# Substitutions in a nanobody against a Pseudomonas DUF551 protein

The target, a DUF551 domain-containing protein from Pseudomonas (possibly just one domain of it): MSGWIDCLKLMPEVNLNAPKYAQRVRVIAGNSRYVGELEYGTNAYAGRADLHWQQSNGRESVWTPTHWQPLPECPR

The starting nanobody: EVQLVESGGGQVETGGSLRLSCQASGSLDEFPNLAWFRQRPGKEREFVATIRRIDGKTTYGSSVKGRFTISRDNAKSTVYLQMNSLKPEDTAVYYCYAQRPFGNSWGQGTQVTVSS

Here is the predicted structure of the unmutated complex.
């Protein structure tokens, strides 16, 4: 519909069988105030087995998404 | 606030079965994913199984696939882990996990011990 996926309905899918340092997926995240690129997944470097929102540098996100969508394909 | 309470852990012989239960204090419809994780002695917590709310898709860790089954009963606000053909390497504390958009919930853990 709008392109945004409601986090209450479906969270980004993370391959939890991938190597423990590669269990993240990069998406476009948003809420009523912010839109940006975040990663969703675990963080073995930080000892975090739970799925959580992260900045590209691996630090925990300072804002909480309510919606997300897949990254767009690269331009042709 | 949602609380998760595991039960069903215990001691069982190799080749045996156990069924773990995790009861949530609220509706399971609030959680896009429910899961089981475990922590084996001396190891980091690892993924065991997930069940996705929207379509019931299940995913399993490679070491348990074919032996363990995750399921849920929305009427009882309960998620289950049926564990068959248990091996000593399945000895661990098993944690119920509920994924939320605004923070995740863990249960307290239940010990499973598989003897030779």
């Amino acid at each position: 519909m709008s392109g945004w996926i409601d986090c209450l309905k479906l969270m980004p899918e993370v391959n939890l069988n991938a190597p423990k340092y590669a269990q993240r997926v990069r998406v476009i995240a948003g809420n009523s105030r912010y839109v940006g690129e975040l990663e969703y997944g675990t963080n073995a470097y930080a000892g975090r087995a739970d799925l959580h929102w992260q900045q590209s540098n691996g630090r925990e996100s300072v804002w909480t998404p309510t919606h997300w969508q897949p990254l767009p394909e690269c331009p042709r | 606030e949602v609380q998760l309470v595991e039960s069903g852990g215990g001691q069982v012989e190799t080749g045996g079965s156990l069924r773990l239960s995790c009861q949530a204090s609220g509706s399971l419809d609030e959680f896009p994913n429910l899961a089981w994780f475990r922590q084996r002695p001396g190891k980091e917590r690892e993924f065991v199984a997930t069940i996705r709310r929207i379509d019931g898709k299940t995913t399993y860790g490679s070491s348990v696939k074919g032996r363990f089954t995750i399921s849920r009963d929305n009427a009882k606000s309960t998620v289950y882990l049926q564990m068959n053909s248990l091996k000593p390497e399945d000895t661990a504390v098993y944690y119920c996990y509920a994924q939320r958009p605004f923070g995740n919930s863990w249960g307290q853990g239940t010990q499973v011990t598989v003897s030779s």

The site is mostly loops: target residues 7–17, 48–51 and 64–65, with Tyr40, His52 and Thr66 on strands. The nanobody meets it with all three CDRs and part of its framework. Numbering runs sequentially along each chain, without an antibody scheme.

Every structure and binding effect here is a computational prediction, with no experimental measurement behind it. Each variant is compared with the template, the best design up to that point.

## Y97W

Binder Tyr97, in CDR3, packs against target Asp50 and hydrogen-bonds to the Leu51 backbone. With Y97W, predicted affinity improves.

Tryptophan trades that bond for one to Asp50 and packs against both residues. Binder Phe37 and Asn104 also gain contacts with this loop, so the larger ring probably helps seat it. Y97W becomes the template.

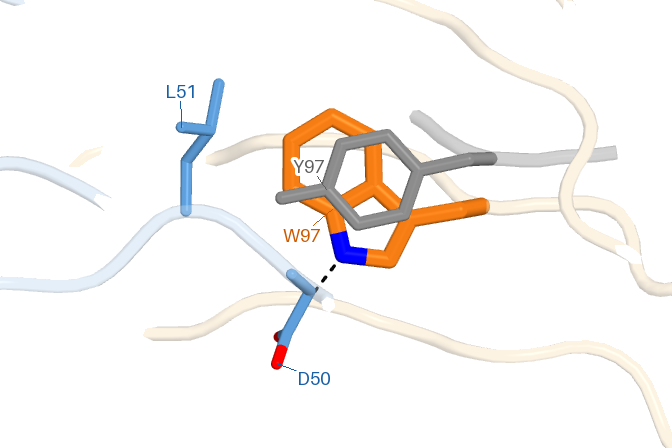
Y97W beside target Asp50 and Leu51, with the old side chain gray, the new one orange and target residues blue. In every panel, a dashed line is a polar contact in that particular model; the text counts only contacts that most of the models share.

## P32I+T50S+K57I

Binder Pro32 (CDR1) rests on target Leu8 and Met11. In CDR2, Thr50 grazes target Leu16 and Lys57 forms a salt bridge with target Glu13. For this variant, predicted binding is lower.

Ile32 keeps proline's partners, but Ser50 and Ile57 make no steady contact. Binder Arg52 also loses its bridge to Glu13, and Gln99 leaves Met11. The lost charge pairing is a reasonable suspect, though no substitution is isolated.

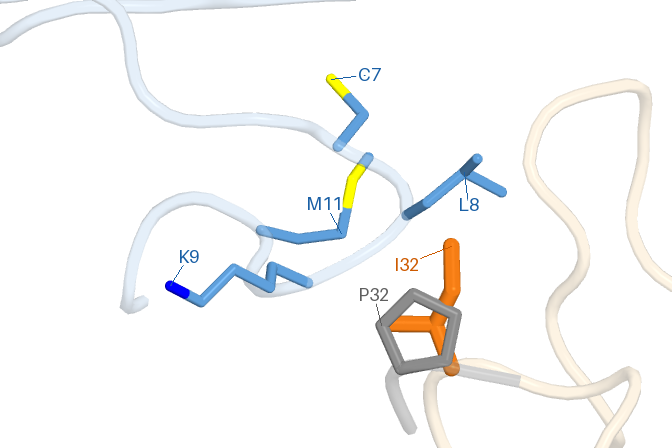
P32I with target Cys7, Leu8, Lys9 and Met11.

## L28I+W97Y+P101I

Binder Leu28 (CDR1) has no steady contact, Trp97 holds target Asp50 and Leu51, and Pro101 (CDR3) lies against target Leu8. This combination is predicted to be a far poorer binder than the template.

Ile28 stays uninvolved and Ile101 adds target Cys7. Tyr97 returns to its original contacts, while binder Phe37 loses Asp50. Undoing the tryptophan may account for the drop.

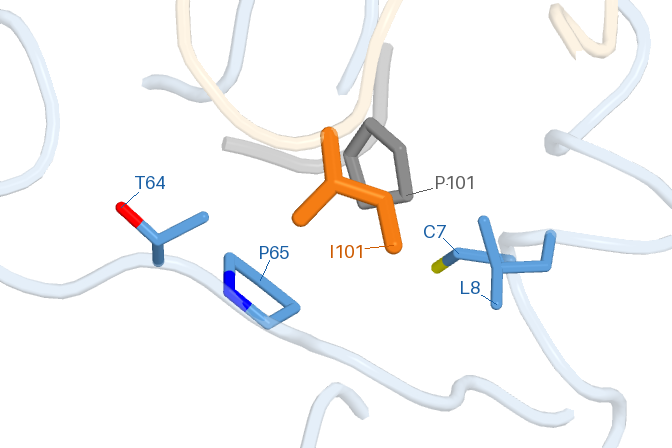
P101I with target Cys7, Leu8, Thr64 and Pro65.

## R52L

Binder Arg52, in CDR2, packs along target Leu10 and pairs with Glu13. The binder bearing R52L underperforms the template by a wide predicted margin.

Leucine hardly reaches Leu10 and cannot form a salt bridge. Arginine apparently supplies both length for packing and a charge for the glutamate.

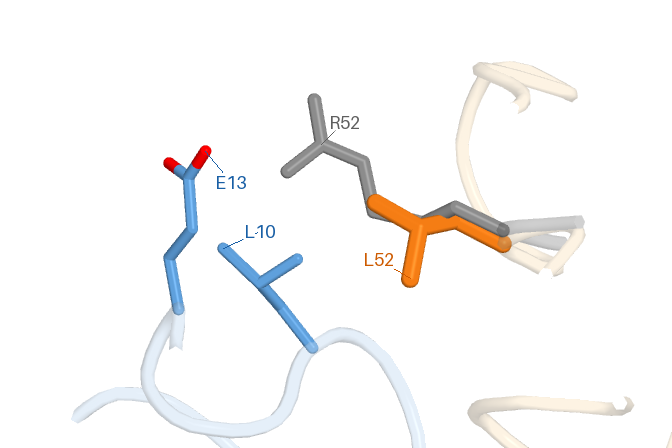
R52L with target Leu10 and Glu13.

## R100G

Binder Arg100 sits in CDR3 without a steady target contact. Against the template, R100G roughly ties on computed affinity.

Glycine makes no contact either, although neighboring Gln99 gains packing against target Tyr40. The arginine seems dispensable, but the template stays unchanged.

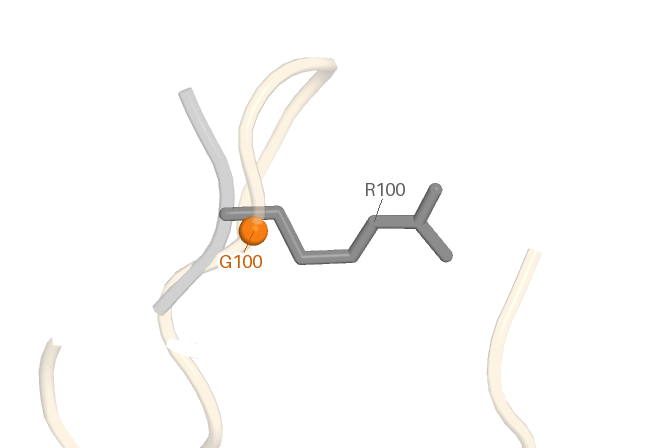
R100G, with no target residue close enough to be drawn.

## P101S

Binder Pro101 packs against target Leu8. With serine in its place, the binder is expected to bind about the same.

Ser101 gives up Leu8 and only brushes target Thr64 and Pro65, suggesting that proline's ring contributes little. The template keeps Pro101.

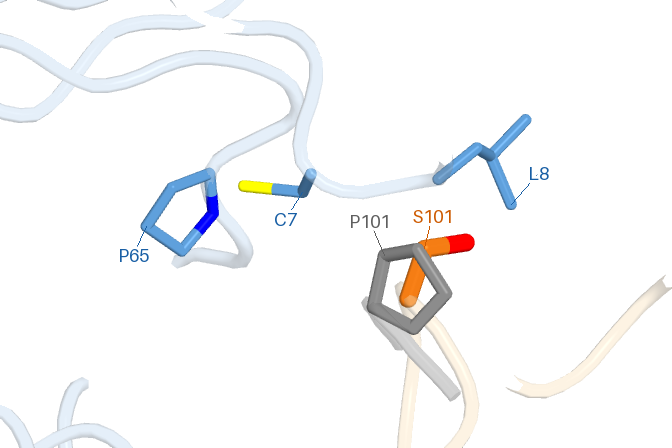
P101S with target Cys7, Leu8 and Pro65.

## F102L

Binder Phe102, in CDR3, makes only glancing contact with target Thr64. For F102L, predicted affinity holds steady.

Leucine touches Thr64 just as lightly, so an aromatic ring looks unnecessary here. The substitution is not carried forward.

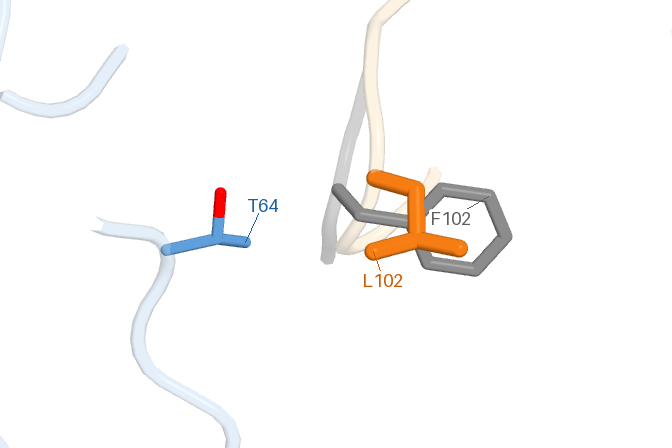
F102L beside target Thr64.

## P32Y

Binder Pro32 lies against target Leu8 and Met11. For P32Y, modelled binding is much lower.

Tyrosine keeps both and adds target Cys7, but binder Gln99 loses Met11 and Pro101 loses Leu8. The bulky ring probably crowds CDR3 off this patch, so one residue's extra contact comes at its neighbors' expense.

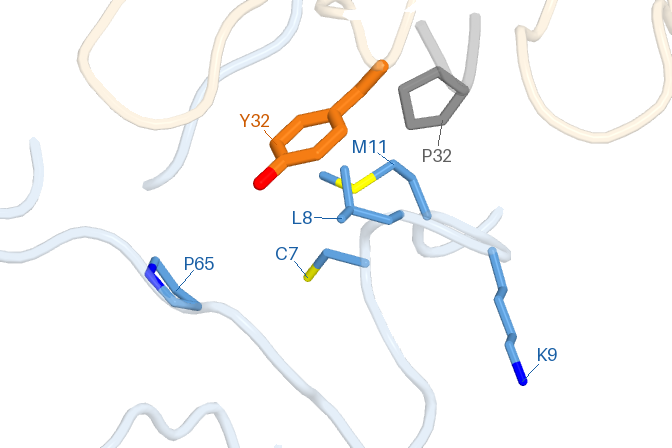
P32Y with target Cys7, Leu8, Lys9, Met11 and Pro65.

## T50F+R52Y+K57N

Binder Thr50 skims target Leu16, Arg52 packs against Leu10, and both Arg52 and Lys57 pair with Glu13. The prediction is a far poorer binder than the template.

The model cannot place this variant reliably, so there are no new contacts to interpret. Removing both of Glu13's positive partners is a plausible cause, as is the added bulk.

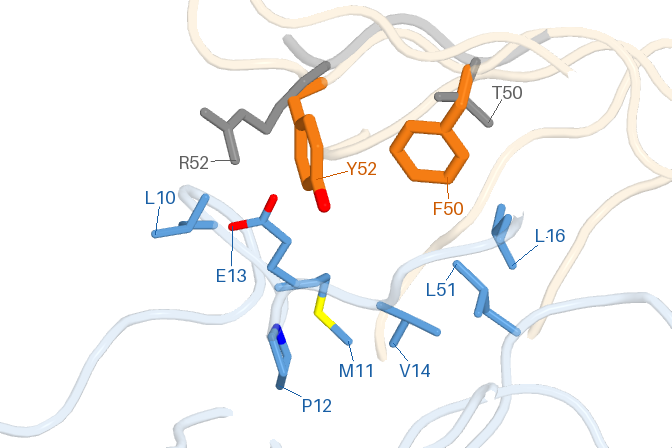
R52Y and T50F with nearby target residues including Leu10, Glu13 and Leu16.

## P101I

Binder Pro101 touches only target Leu8. The binder bearing P101I is predicted to outperform the template.

Isoleucine covers both Cys7 and Leu8, likely burying more nonpolar surface than proline or serine can. Its earlier appearance alongside L28I+W97Y hid this benefit. The template is now Y97W+P101I.

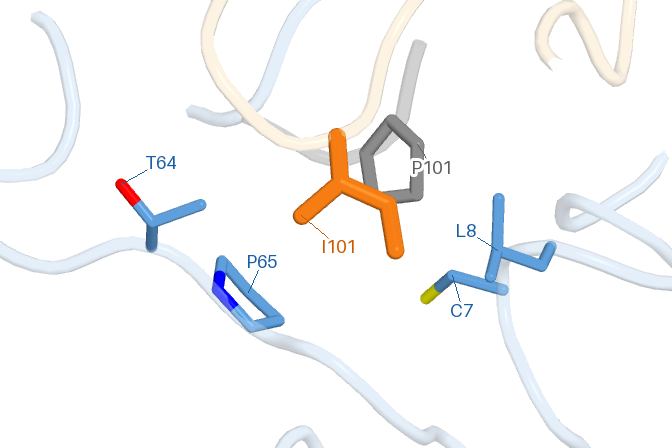
P101I against target Cys7, Leu8, Thr64 and Pro65.

## K57N

Binder Lys57 forms one of the two salt bridges to target Glu13. Against the template, K57N loses heavily on predicted affinity.

Asparagine, shorter and neutral, finds no steady partner. Polarity alone seems insufficient, and Arg52 apparently cannot make up for the missing charge.

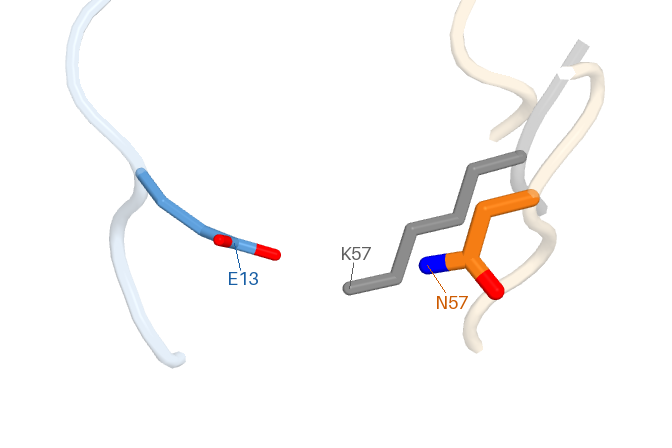
K57N beside target Glu13.

## R53E

Binder Arg53, in CDR2, hydrogen-bonds to the backbone of target Leu8. With R53E in place, the binder is expected to bind much worse.

No dependable pose emerges, so the explanation rests on chemistry. Arginine can donate a hydrogen bond to a backbone carbonyl, whereas glutamate presents acceptors and a negative charge.

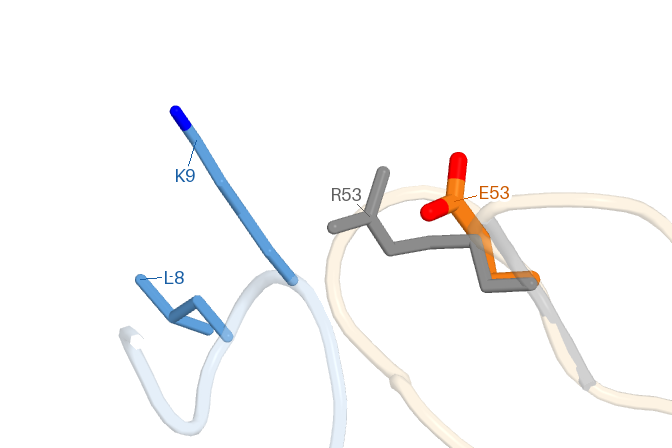
R53E laid onto the template's pose, with target Leu8 and Lys9.

## W97Y

Binder Trp97 hydrogen-bonds to target Asp50 and packs against Asp50 and Leu51. For W97Y, computed affinity declines sharply.

Tyrosine regains the Leu51 backbone bond, but binder Phe37 loses both target Ala49 and Asp50. This isolates the reversion and supports it as the main problem in L28I+W97Y+P101I.

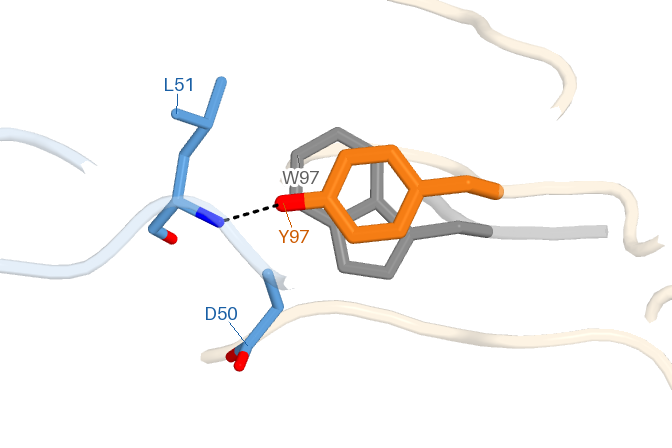
W97Y with target Asp50 and Leu51.

## P32E+F102L+N104I

Binder Pro32 contacts target Leu8 and Met11, and Phe102 now rests on target Thr64. Binder Asn104 (CDR3) hydrogen-bonds to target Asp50 and the Leu51 backbone. For this variant, predicted binding is far lower.

Its placement is too uncertain to read contacts. F102L was neutral alone, so suspicion falls on a charge beside nonpolar residues at 32, the loss of a polar side chain at 104, or both.

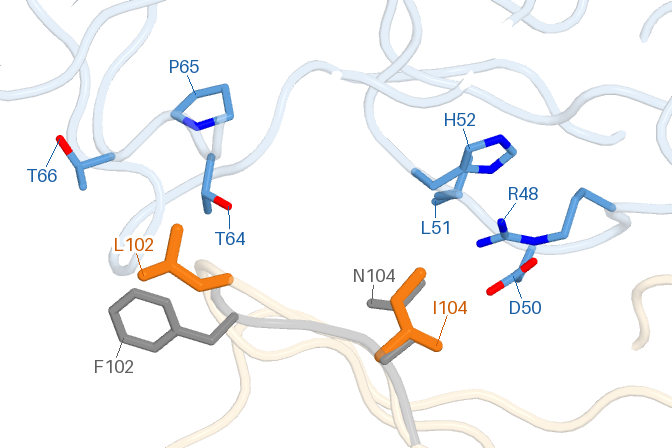
N104I and F102L laid onto the template's pose, with target residues including Asp50, Leu51 and Thr64.

## F102Y

Binder Phe102 packs against target Thr64. F102Y is predicted to be on par with the template.

Tyrosine keeps that contact and its hydroxyl finds no new partner, which again suggests a tolerant position. The template retains phenylalanine.

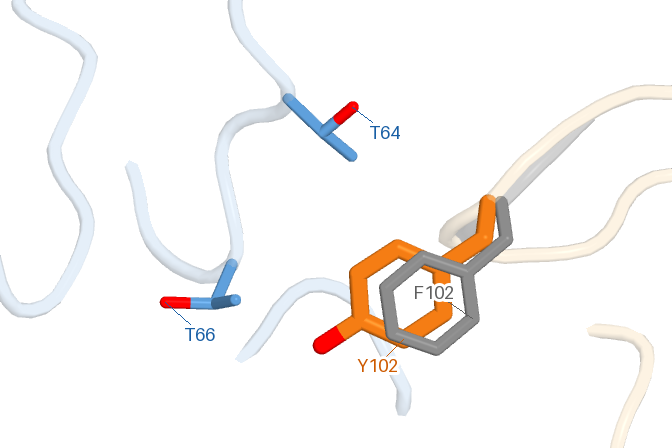
F102Y with target Thr64 and Thr66.

## R53K+I101V+F102L

Binder Arg53 bonds to the target Leu8 backbone, Ile101 covers Cys7 and Leu8, and Phe102 sits on Thr64. The binder bearing all three substitutions outperforms the template in the prediction.

Lys53 preserves the backbone bond and Leu102 stays on Thr64. Val101 keeps isoleucine's partners and adds target Thr66, while binder Ile54 gains target Leu10. The fit may be snugger, but no single substitution can take the credit. All three are kept.

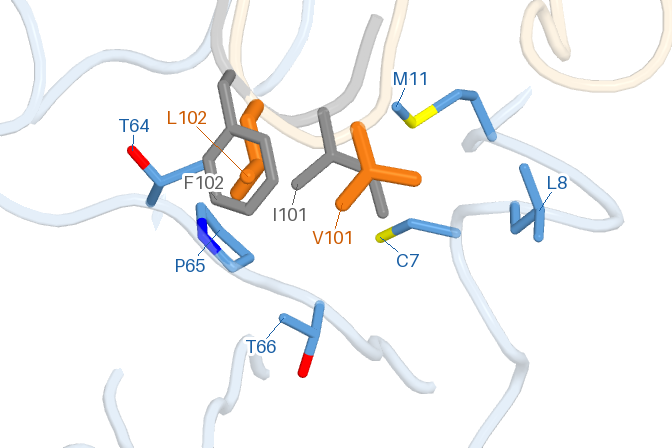
I101V and F102L with target Cys7, Leu8, Met11, Thr64, Pro65 and Thr66.

## What the predictions favor

The best design is R53K+Y97W+P101V+F102L relative to the start. It is predicted to bind far better, with a confidently modelled interface.

Final sequence: EVQLVESGGGQVETGGSLRLSCQASGSLDEFPNLAWFRQRPGKEREFVATIRKIDGKTTYGSSVKGRFTISRDNAKSTVYLQMNSLKPEDTAVYYCWAQRVLGNSWGQGTQVTVSS

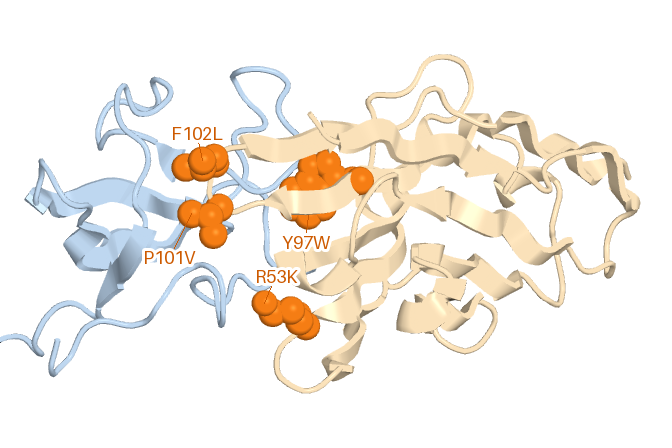
The final complex, with the target pale blue, the binder pale orange and side chains that differ from the start as orange spheres.

Around target Asp50 and Leu51, the predictions favor tryptophan at binder position 97, supported by Phe37 and the hydrogen-bonding Asn104. Target Glu13 calls for long, positive side chains at both 52 and 57, and the Leu8 backbone suits a positive donor, arginine or lysine, at 53.

The Cys7, Leu8 and Met11 patch favors a branched nonpolar residue at binder 101 and compact proline at 32. Position 100 tolerates glycine, and 102 accepts phenylalanine, leucine or tyrosine. Binder Phe47, Tyr60 and Ser62 meet target Leu16 and Asn17, and Gln99 meets Tyr40, but these positions are untested.

The changes to avoid are neutralizing either partner of Glu13, making 53 acidic, putting a bulky ring at 32 and returning 97 to tyrosine.